One arginine gives this site much of its character: it sits on a helix of the target, carries a positive charge, and meets the binder's light chain. Around it lie helical serines and a methionine, a strand edge, and a loop with a histidine and another methionine. The target is YtxJ, a bacillithiol system redox-active protein from Cytophagales. The binder is an antibody Fv, numbered sequentially along each chain.

Target: MNWNKLTDESQLAIIKEESAQQPVLIFKHSTTCSISAMAYSRLERNWNDAAGIKPYYLDLLQYRAISNKIAGEFGVEHESPQALLIHNGECVYDASHMAISFQALQQAV

Starting design: VH: EVQLVESGGGLIQPGGSLRLSCAASGLTISSHDMSWVRQAPGKGLEWVSVIFRNGFTIYADSVKGRFTISRDNSKNTLYLQMNSLRAEDTAVYYCARDDYYKPSWGQGTLVTVSS VL: DIQMTQSPSSLSASVGDRVTITCQASQDIDGFLNWYQQKPGKAPKLLIYDADKLATGVPSRFSGSGSGTDFTFTISSLQPEDIATYYCQQFLDFPITFGQGTRLEIK

Computed backbone of the complex, before any changes:
């Protein structure tokens, strides 16, 4: 699985544009949280590129400003960890905590 | 105090249908991931289904297409609609709050599928 | 699917004995494993979460260890009220799966 790192607010416009071509995952990860580590492991273990989802990874500890902007941009209340599925510039599915799984993302496509 | 109370179990013939209910108090069902777990007599625990707080559902392969998990938030009640029942579905059915650190379980309701 | 294999399937021990139950996962599950106690006619009760962390209100004689594929559950000094069946459960991947159980009896 090849994560694209989300480290700059300008990437949100790029993500919106890319989401017209294929679904885009934004995964908000807290690197010191065990529930976040479980969610990360679930995505890594079960990831299948054939699903056509482009994955972005946000380090919540480092990039809180980007995390806050995502909540405003997509109208989704912040959670940690959180997965947002973006299609045609809009969040079409989100999950948090124990609900984060590749199976759920794939079914939501 | 969290309480989960299952009901709706009973004796049913193969091919029949039952709907199980799980009434919750001390928690708001829509704010939690909720599961059904079953245990055949004298056997171990088998996970059946989950409904996540965002409404998404996952099923064990053994019940997929036959069982439907749902909830009615106005009644604070979780449901399991069981169709096309088979003898191997005979079990005590528990509803559970899937809280990673502090799960809550009901007392279970027995479903017997027999001719 | 991730299969969980417990050992032994049953055991008898005396009050005060150290009891050890093992659980093996068919795949690496890191530390995403719980241990449950189930007494006859009752729902399961969480004892250990994240392989080695004691759940709230659980006596300190219970402990867990391990990571990857090999996990151990220990009762340091068996008490009469510990008669139960014990289950490990992985929660890394769906379907969520349990070990087949270990029935513990007092000699």
């Amino acid at each position: 699985m090849n994560w694209n790192k989300l480290t700059d607010e300008s990437q949100l416009a790029i993500i919106k544009e890319e989401s017209a071509q294929q679904p885009v995952l934004i995964f908000k990860h807290s690197t010191t949280c065990s529930i976040s580590a479980m969610a990360y492991s679930r995505l890594e273990r079960n990831w299948n590129d054939a699903a056509g989802i482009k994955p972005y990874y946000l380090d919540l500890l480092q990039y809180r400003a980007i995390s806050n902007k995502i909540a405003g941009e997509f109208g989704v209340e912040h959670e940690s960890p959180q997965a947002l599925l973006i299609h045609n510039g809009e969040c079409v599915y989100d999950a948090s905590h124990m609900a984060i799984s590749f199976q759920a993302l794939q079914q939501a496509v | 105090e969290v309480q989960l109370v299952e009901s709706g179990g009973g004796l049913i013939q193969p091919g029949g249908s039952l709907r199980l209910s799980c009434a919750a108090s001390g928690l708001t069902i829509s704010s939690h991931d909720m599961s059904w777990v079953r245990q055949a007599p004298g056997k171990g625990l088998e996970w059946v289904s989950v409904i996540f707080r965002n409404g998404f559902t996952i099923y064990a392969d053994s019940v997929k297409g036959r069982f439907t998990i749902s909830r009615d938030n106005s009644k604070n009640t979780l449901y399991l609609q069981m169709n096309s029942l088979r003898a191997e579905d005979t079990a005590v059915y528990y509803c559970a709050r899937d809280d990673y650190y502090k799960p809550s379980w009901g007392q279970g309701t027995l479903v017997t599928v027999s001719s | 699917d991730i299969q969980m294999t417990q050992s032994p399937s049953s055991l008898s021990a005396s009050v005060g004995d150290r009891v050890t139950i093992t659980c093996q996962a068919s795949q690496d599950i890191d530390g995403f494993l719980n241990w449950y106690q189930q007494k006859p006619g009752k729902a399961p009760k969480l004892l250990i979460y994240d392989a080695d962390k004691l759940a709230t209100g659980v006596p300190s004689r219970f402990s867990g260890s391990g990571s990857g594929t090999d996990f151990t559950f220990t009762i340091s000094s068996l008490q009469p009220e510990d008669i139960a069946t014990y289950y490990c459960q992985q929660f890394l991947d769906f379907p969520i799966t349990f070990g087949q159980g270990t029935r513990l009896e007092i000699k």

That arginine is R45. In the starting design, light Q27 and the backbone of light D28 hydrogen-bond to it, and light L92 packs against it. The heavy chain covers the strand and loop around Y93 to A99.

Structures and verdicts here are all computed: a structure prediction model's score of the interface, not an assay, settles each one, so real binding remains unknown. Each mutant is compared with the parent, the best design so far.

Q: Is the mutant with heavy R to S at position 53 and heavy F to W at position 56 worse at binding than the parent?

A: Yes, it is predicted to be worse, so the parent stays. Both edits sit in CDR-H2. R53 only grazes the target's H97, and S53 has no steady contact. F56 packs on A104 and Q107, while W56 keeps only A104. The lost Q107 packing may contribute, but the two edits aren't separated.

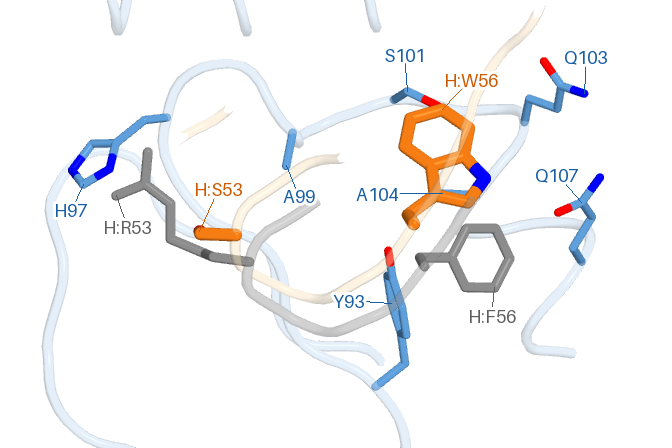
Heavy F56W and R53S near the target's H97, A104 and Q107, with the old side chains in gray, the new ones in orange and the target's residues in blue. The close-ups each come from a single predicted structure, whose polar contacts are dashed; only those that persist from model to model count as bonds in the text.

Q: What's the verdict on heavy Y to F at position 100 with light F to I at position 32?

A: Unfavourable, with much weaker predicted binding; the parent stays. In CDR-H3, Y100 packs on the target's I35 and M98. In CDR-L1, F32 packs on A37 and M38. The model finds no trustworthy placement for the mutant, so its new contacts can't be read. One possible factor is that I32 lacks the flat aromatic ring of F32.

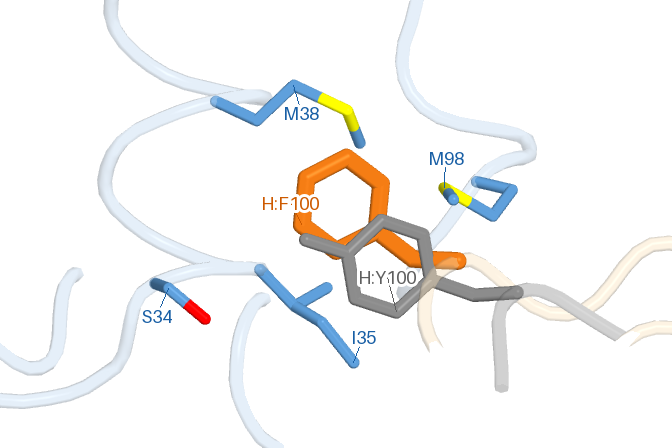
Heavy Y100F beside the target's S34, I35, M38 and M98.

Q: Assume heavy F to Y at position 56 and heavy Y to R at position 101 were introduced. Is binding to the target predicted to drop?

A: No, it's predicted to rise, and this mutant becomes the parent. Y56 keeps the packing on A104 and Q107 and adds a hydrogen bond to Q107, which probably helps: tyrosine has a hydroxyl that phenylalanine lacks. In CDR-H3, R101 keeps Y101's hydrogen bond to S34 but gives up packing on I35. Elsewhere, heavy R53 now hydrogen-bonds to H97 and light D50 to S34. The gain belongs to the pair.

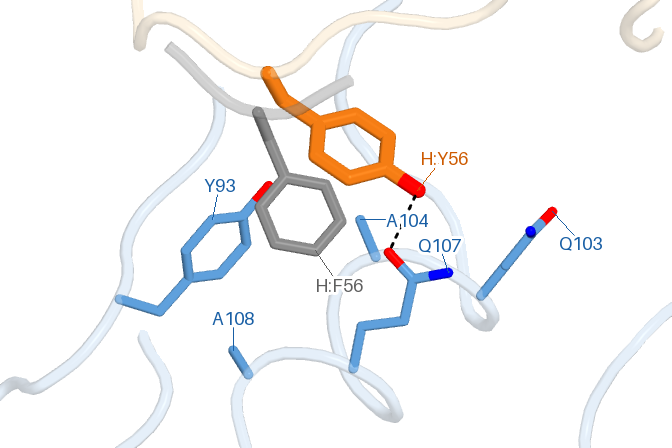
Heavy F56Y beside the target's Y93, A104 and Q107.

Q: Do heavy F to V at position 52 and heavy Y to I at position 100, together, strengthen or weaken the complex with the target?

A: They weaken it greatly, by prediction, and the parent stays. F52 of CDR-H2 packs on the target's M98 and A99, and Y100 also packs on M98. The mutant's pose is too uncertain to show what replaces those contacts. Valine is much smaller than phenylalanine, so V52 probably covers less of this loop.

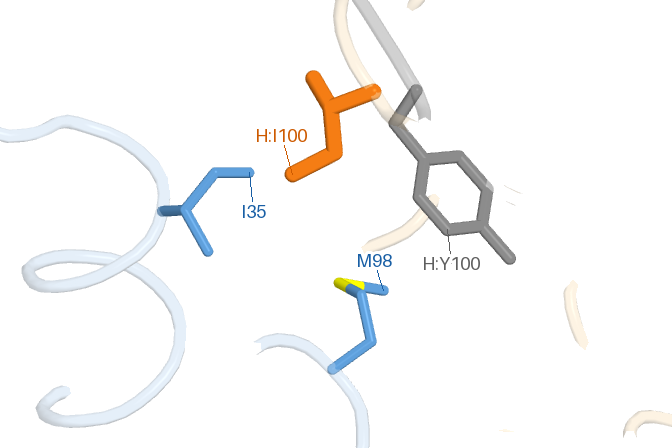
Heavy Y100I beside the target's I35 and M98, with the mutant laid onto the earlier design's pose.

Q: When you have a moment, I would like to know how the mutant with heavy R to Y at position 53, light F to M at position 32 and light F to N at position 91 compares with the parent in its affinity for the target.

A: It falls far short of the parent in predicted affinity, and the parent stays. R53 hydrogen-bonds to and packs on the target's H97, F32 packs on A37 and M38, and F91 of CDR-L3 packs on M98. No reliable pose shows their replacements at work. N91 puts a small polar group where a greasy ring meets M98, a likely handicap, though three edits share the blame.

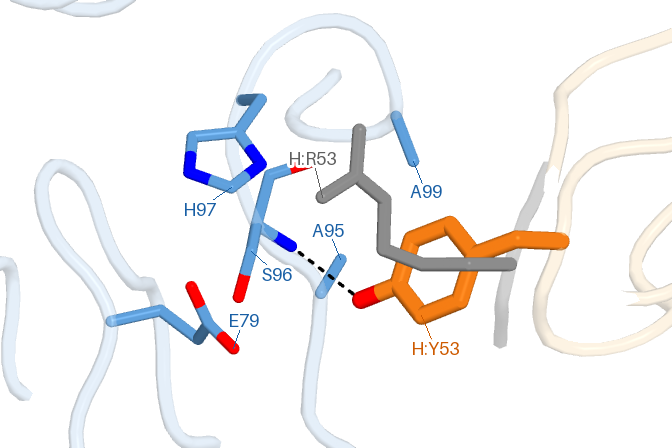
Heavy R53Y near the target's E79, S96, H97 and A99.

Q: True or false: heavy R to I at position 53 with heavy R to N at position 101 would boost the binder's affinity for the target.

A: False; predicted affinity goes down, and the parent stays. R53 loses its hydrogen bond to and packing on H97, and R101 loses its hydrogen bond to S34. Neither new residue touches the target steadily, and light F91 also stops packing on M98. Isoleucine's side chain can't hydrogen-bond, which plausibly explains part of the loss.

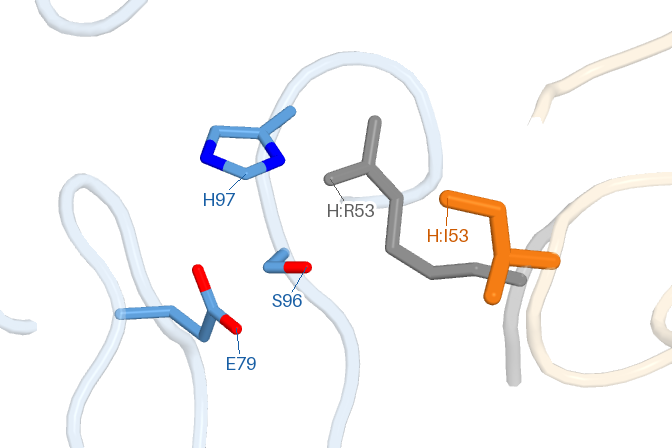
Heavy R53I near the target's E79, S96 and H97.

Q: Is the mutant with heavy N to F at position 54 and light D to N at position 93 worse at binding than the parent?

A: Yes, far worse by prediction, so the parent stays. N54 of CDR-H2 hydrogen-bonds to the target's Y93 and to the backbone of D94. D93 of CDR-L3 hydrogen-bonds to N46. The mutant has no dependable pose, but F54 can't make side-chain hydrogen bonds, so N54's role is probably lost. The effect of N93 can't be separated out.

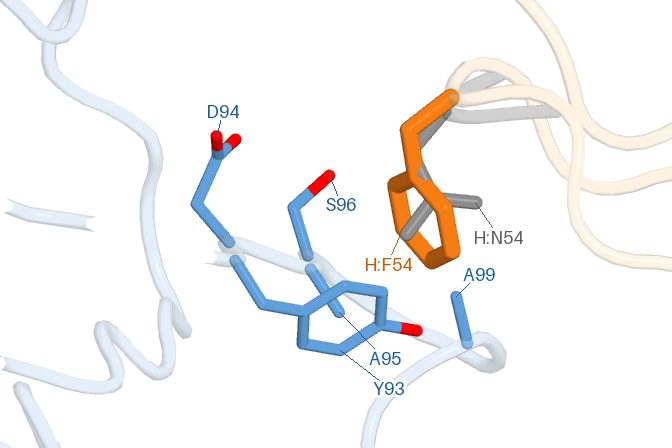
Heavy N54F near the target's Y93, D94 and S96, with the mutant laid onto the earlier design's pose.

Q: What's the verdict on heavy N to F at position 54 with light D to Q at position 28?

A: Unfavourable, with binding predicted to be much weaker; the parent stays. N54 stands to lose the same bonds to Y93 and the D94 backbone, and F54's side chain can't replace them. D28 reaches R45 through its own backbone, a bond that a new side chain need not remove. That makes F54 the likelier culprit, but the uncertain pose leaves this unproven.

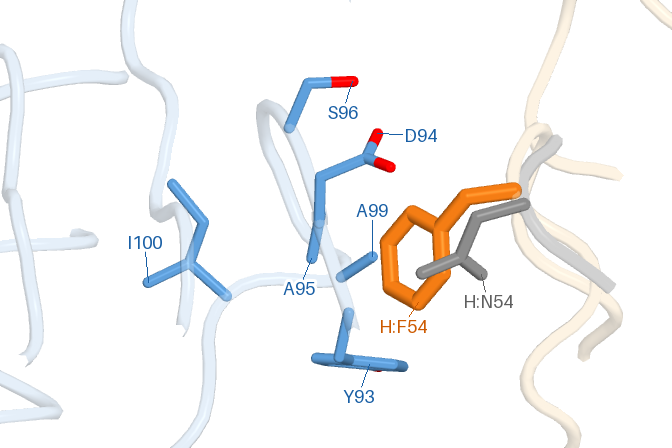
Heavy N54F near the target's Y93, D94 and A99, with the mutant laid onto the earlier design's pose.

Q: Assume heavy I to L at position 58, heavy Y to H at position 100 and heavy R to P at position 101 were introduced. Is binding to the target predicted to drop?

A: No, it's predicted to rise, and this mutant becomes the parent. Position 58, in CDR-H2, has no steady contact before or after. Y100 packs on M98, whereas H100 packs on I35 and hydrogen-bonds to S34. P101 drops R101's bond to S34, so H100 seems to take over that job. Light D30 gains a salt bridge with R45, while Y56's packing on Q107 and light D93's bond to N46 disappear. No single edit can claim the gain.

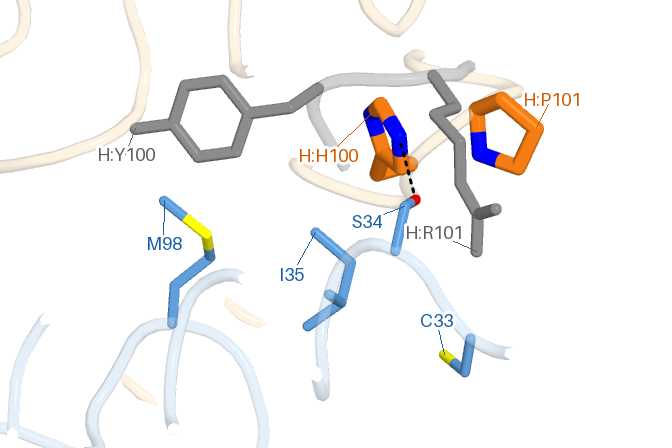
Heavy Y100H and R101P beside the target's S34, I35 and M98.

Q: Do heavy R to Y at position 53 and light F to L at position 32, together, strengthen or weaken the complex with the target?

A: They weaken it greatly, by prediction, and the parent stays. In this parent, R53 forms a salt bridge with E79 as well as bonding to and packing on H97. Y53 instead hydrogen-bonds to the backbone of S96 and packs on S96 and A99. L32 keeps M38 but trades A37 for R42. The whole pose shifts, and light D28 loses R45. Uncharged tyrosine can't pair with E79, a probable part of the cost.

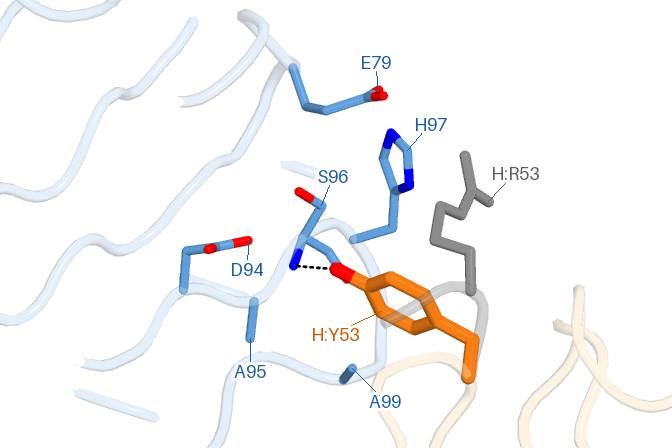
Heavy R53Y near the target's E79, S96, H97 and A99.

Q: When you have a moment, I would like to know how the mutant with light L to I at position 92 and light I to A at position 96 compares with the parent in its affinity for the target.

A: It falls short of the parent in predicted affinity, and the parent stays. Both edits are in CDR-L3. I92 keeps L92's backbone bond to R42 and its packing on R45; A96 loses only a marginal touch on M98. The salt bridge to R45 passes from light D30 to light D93, light Q27 bonds to R45, and heavy Y56 packs on Q107. These contacts don't explain the decline.

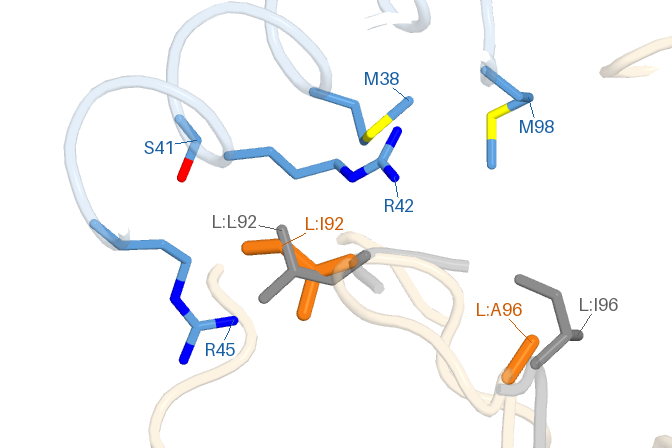
Light L92I and I96A near the target's M38, R42, R45 and M98.

Q: True or false: heavy F to L at position 52, heavy N to W at position 54 and heavy Y to N at position 56 would boost the binder's affinity for the target.

A: False; predicted affinity goes down sharply, and the parent stays. All three edits fall in CDR-H2. F52 packs on M98 and A99, N54 hydrogen-bonds to the D94 backbone, and Y56 packs on A104 and bonds to Q107. The mutant's pose can't be trusted. L52 lacks an aromatic ring for the M98 loop, a plausible weakness, but the three effects are inseparable.

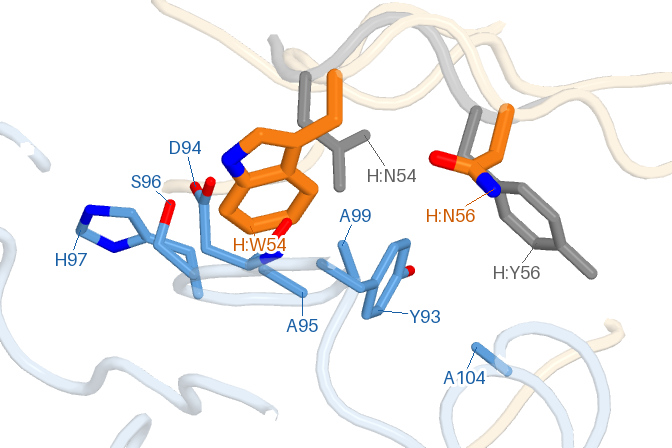
Heavy N54W and Y56N near the target's Y93, D94 and A104, with the mutant laid onto the earlier design's pose.

Q: Is the mutant with heavy D to P at position 33 and heavy F to P at position 52 worse at binding than the parent?

A: Yes, far worse by prediction, so the parent stays. D33 of CDR-H1 makes only slight contact with H97, M98 and A99, while F52 packs firmly on the last two. No settled pose emerges for the mutant. P52 is smaller and has no aromatic ring, so it probably covers M98 and A99 poorly; P33's share is unknown.

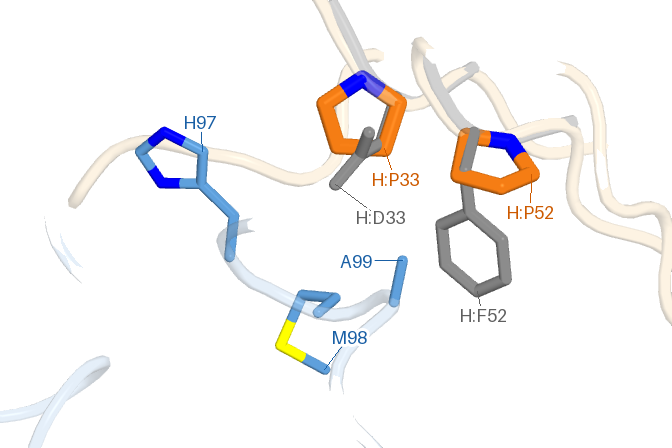
Heavy F52P and D33P near the target's H97, M98 and A99, with the mutant laid onto the earlier design's pose.

Q: What's the verdict on heavy H to F at position 100 with light F to Y at position 32?

A: Unfavourable, with much weaker predicted binding; the parent stays. H100 gives up its bond to S34 and its packing on I35, and F100 packs on M98 instead. Y32 still packs on M38 and hydrogen-bonds to its backbone, but leaves A37. Light D93 gains N46, while light D30 loses its salt bridge with R45. Phenylalanine's side chain can't hydrogen-bond to S34, which may be part of the problem.

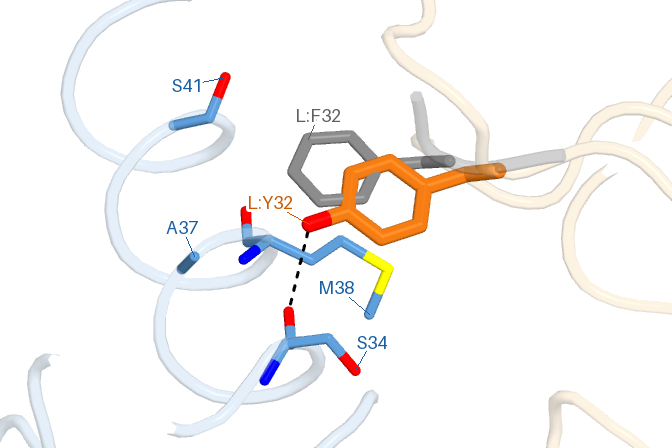
Light F32Y near the target's S34, A37, M38 and S41.

Q: Assume heavy R to K at position 53, light D to S at position 28 and light L to Y at position 92 were introduced. Is binding to the target predicted to drop?

A: Yes, it's predicted to drop, and the parent stays. K53 keeps the salt bridge with E79 but loses H97. S28 keeps the backbone bond to R45. Y92 adds hydrogen bonds to S41 and R45 and wider packing, light D30 bonds to S41, and light D93 pairs with R42. Against that, light F91 loses M38 and light F94 loses R42. Perhaps the new polar contacts don't repay the lost packing.

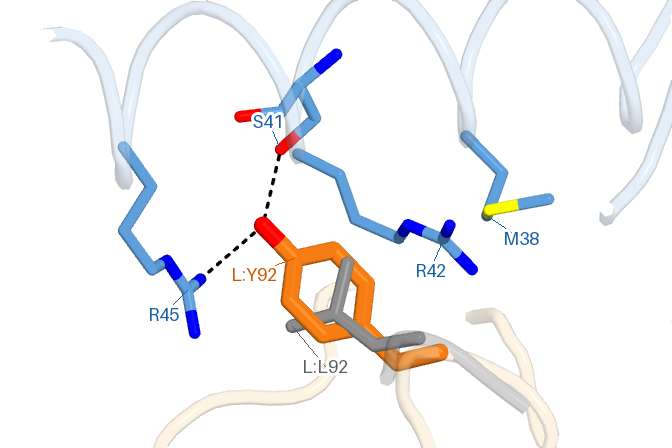
Light L92Y near the target's M38, S41, R42 and R45.

Q: Do heavy R to I at position 53, heavy N to S at position 54 and light D to L at position 30, together, strengthen or weaken the complex with the target?

A: They weaken it greatly, by prediction, and the parent stays. R53 serves E79 and H97, N54 bonds to the D94 backbone, and D30 forms a salt bridge with R45. The mutant's pose is unreliable. I53 and L30 carry no charge, so neither can supply the salt bridge it replaces, a likely cost. S54 can still hydrogen-bond, so its part is less clear.

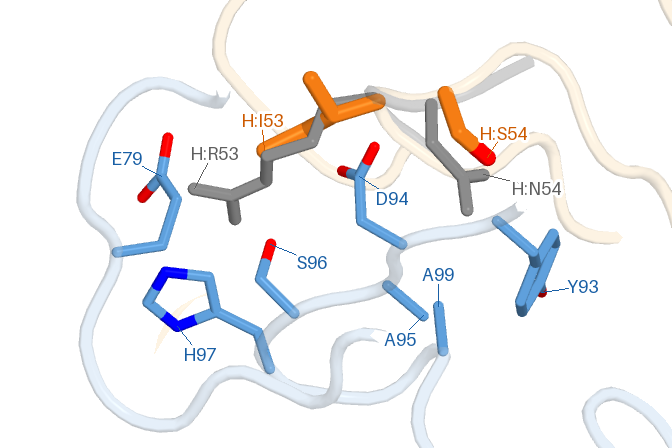
Heavy N54S and R53I near the target's E79, Y93, D94 and H97, with the mutant laid onto the earlier design's pose.

Q: Which design is the overall best?

A: The parent carrying heavy Y56, L58, H100 and P101. It is predicted to bind far better than the starting design, with moderate confidence in its interface.

Final design: VH: EVQLVESGGGLIQPGGSLRLSCAASGLTISSHDMSWVRQAPGKGLEWVSVIFRNGYTLYADSVKGRFTISRDNSKNTLYLQMNSLRAEDTAVYYCARDDHPKPSWGQGTLVTVSS VL: DIQMTQSPSSLSASVGDRVTITCQASQDIDGFLNWYQQKPGKAPKLLIYDADKLATGVPSRFSGSGSGTDFTFTISSLQPEDIATYYCQQFLDFPITFGQGTRLEIK

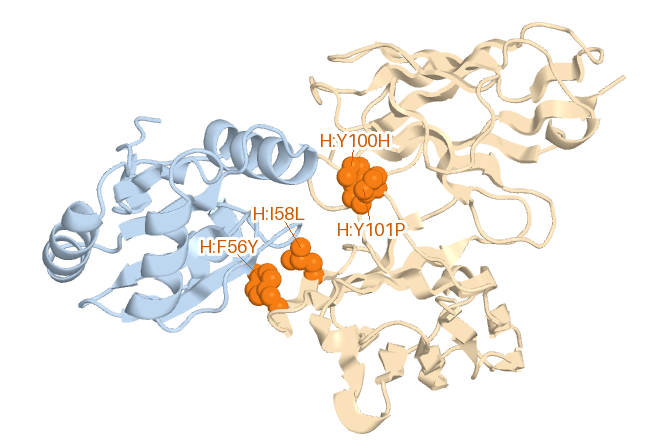
The whole final complex, with the target in pale blue, the binder in pale orange and the side chains that differ from the start as orange spheres.

Q: What does this target want from a binder?

A: The predictions favor an aromatic heavy chain residue over M98 and A99: F52 does this, and mutants with V, L or P there all fare far worse, always alongside other edits. Beside it, they favor N54 for the D94 backbone; F, W and S all accompany large losses. Y56 suits A104 and Q107, joining packing to a hydrogen bond. R53 suits E79 and H97, and no replacement tried comes with a gain, even K, which keeps the charge.

At heavy position 100, H is favored for S34 and I35, though it arrives with two other edits. On the light chain, F32 suits A37 and M38: I, M, L and even Y all appear in much weaker mutants. F91 suits the greasy patch of I35, M38 and M98. An acid at D30 suits R45, and L92 is best left alone.

What to avoid is small or polar side chains where rings pack, and uncharged ones facing E79 or R45. Nor should contacts simply be counted, since a mutant can gain several and still be predicted weaker. Because every mutant combines edits, these are leanings for each position, not isolated effects.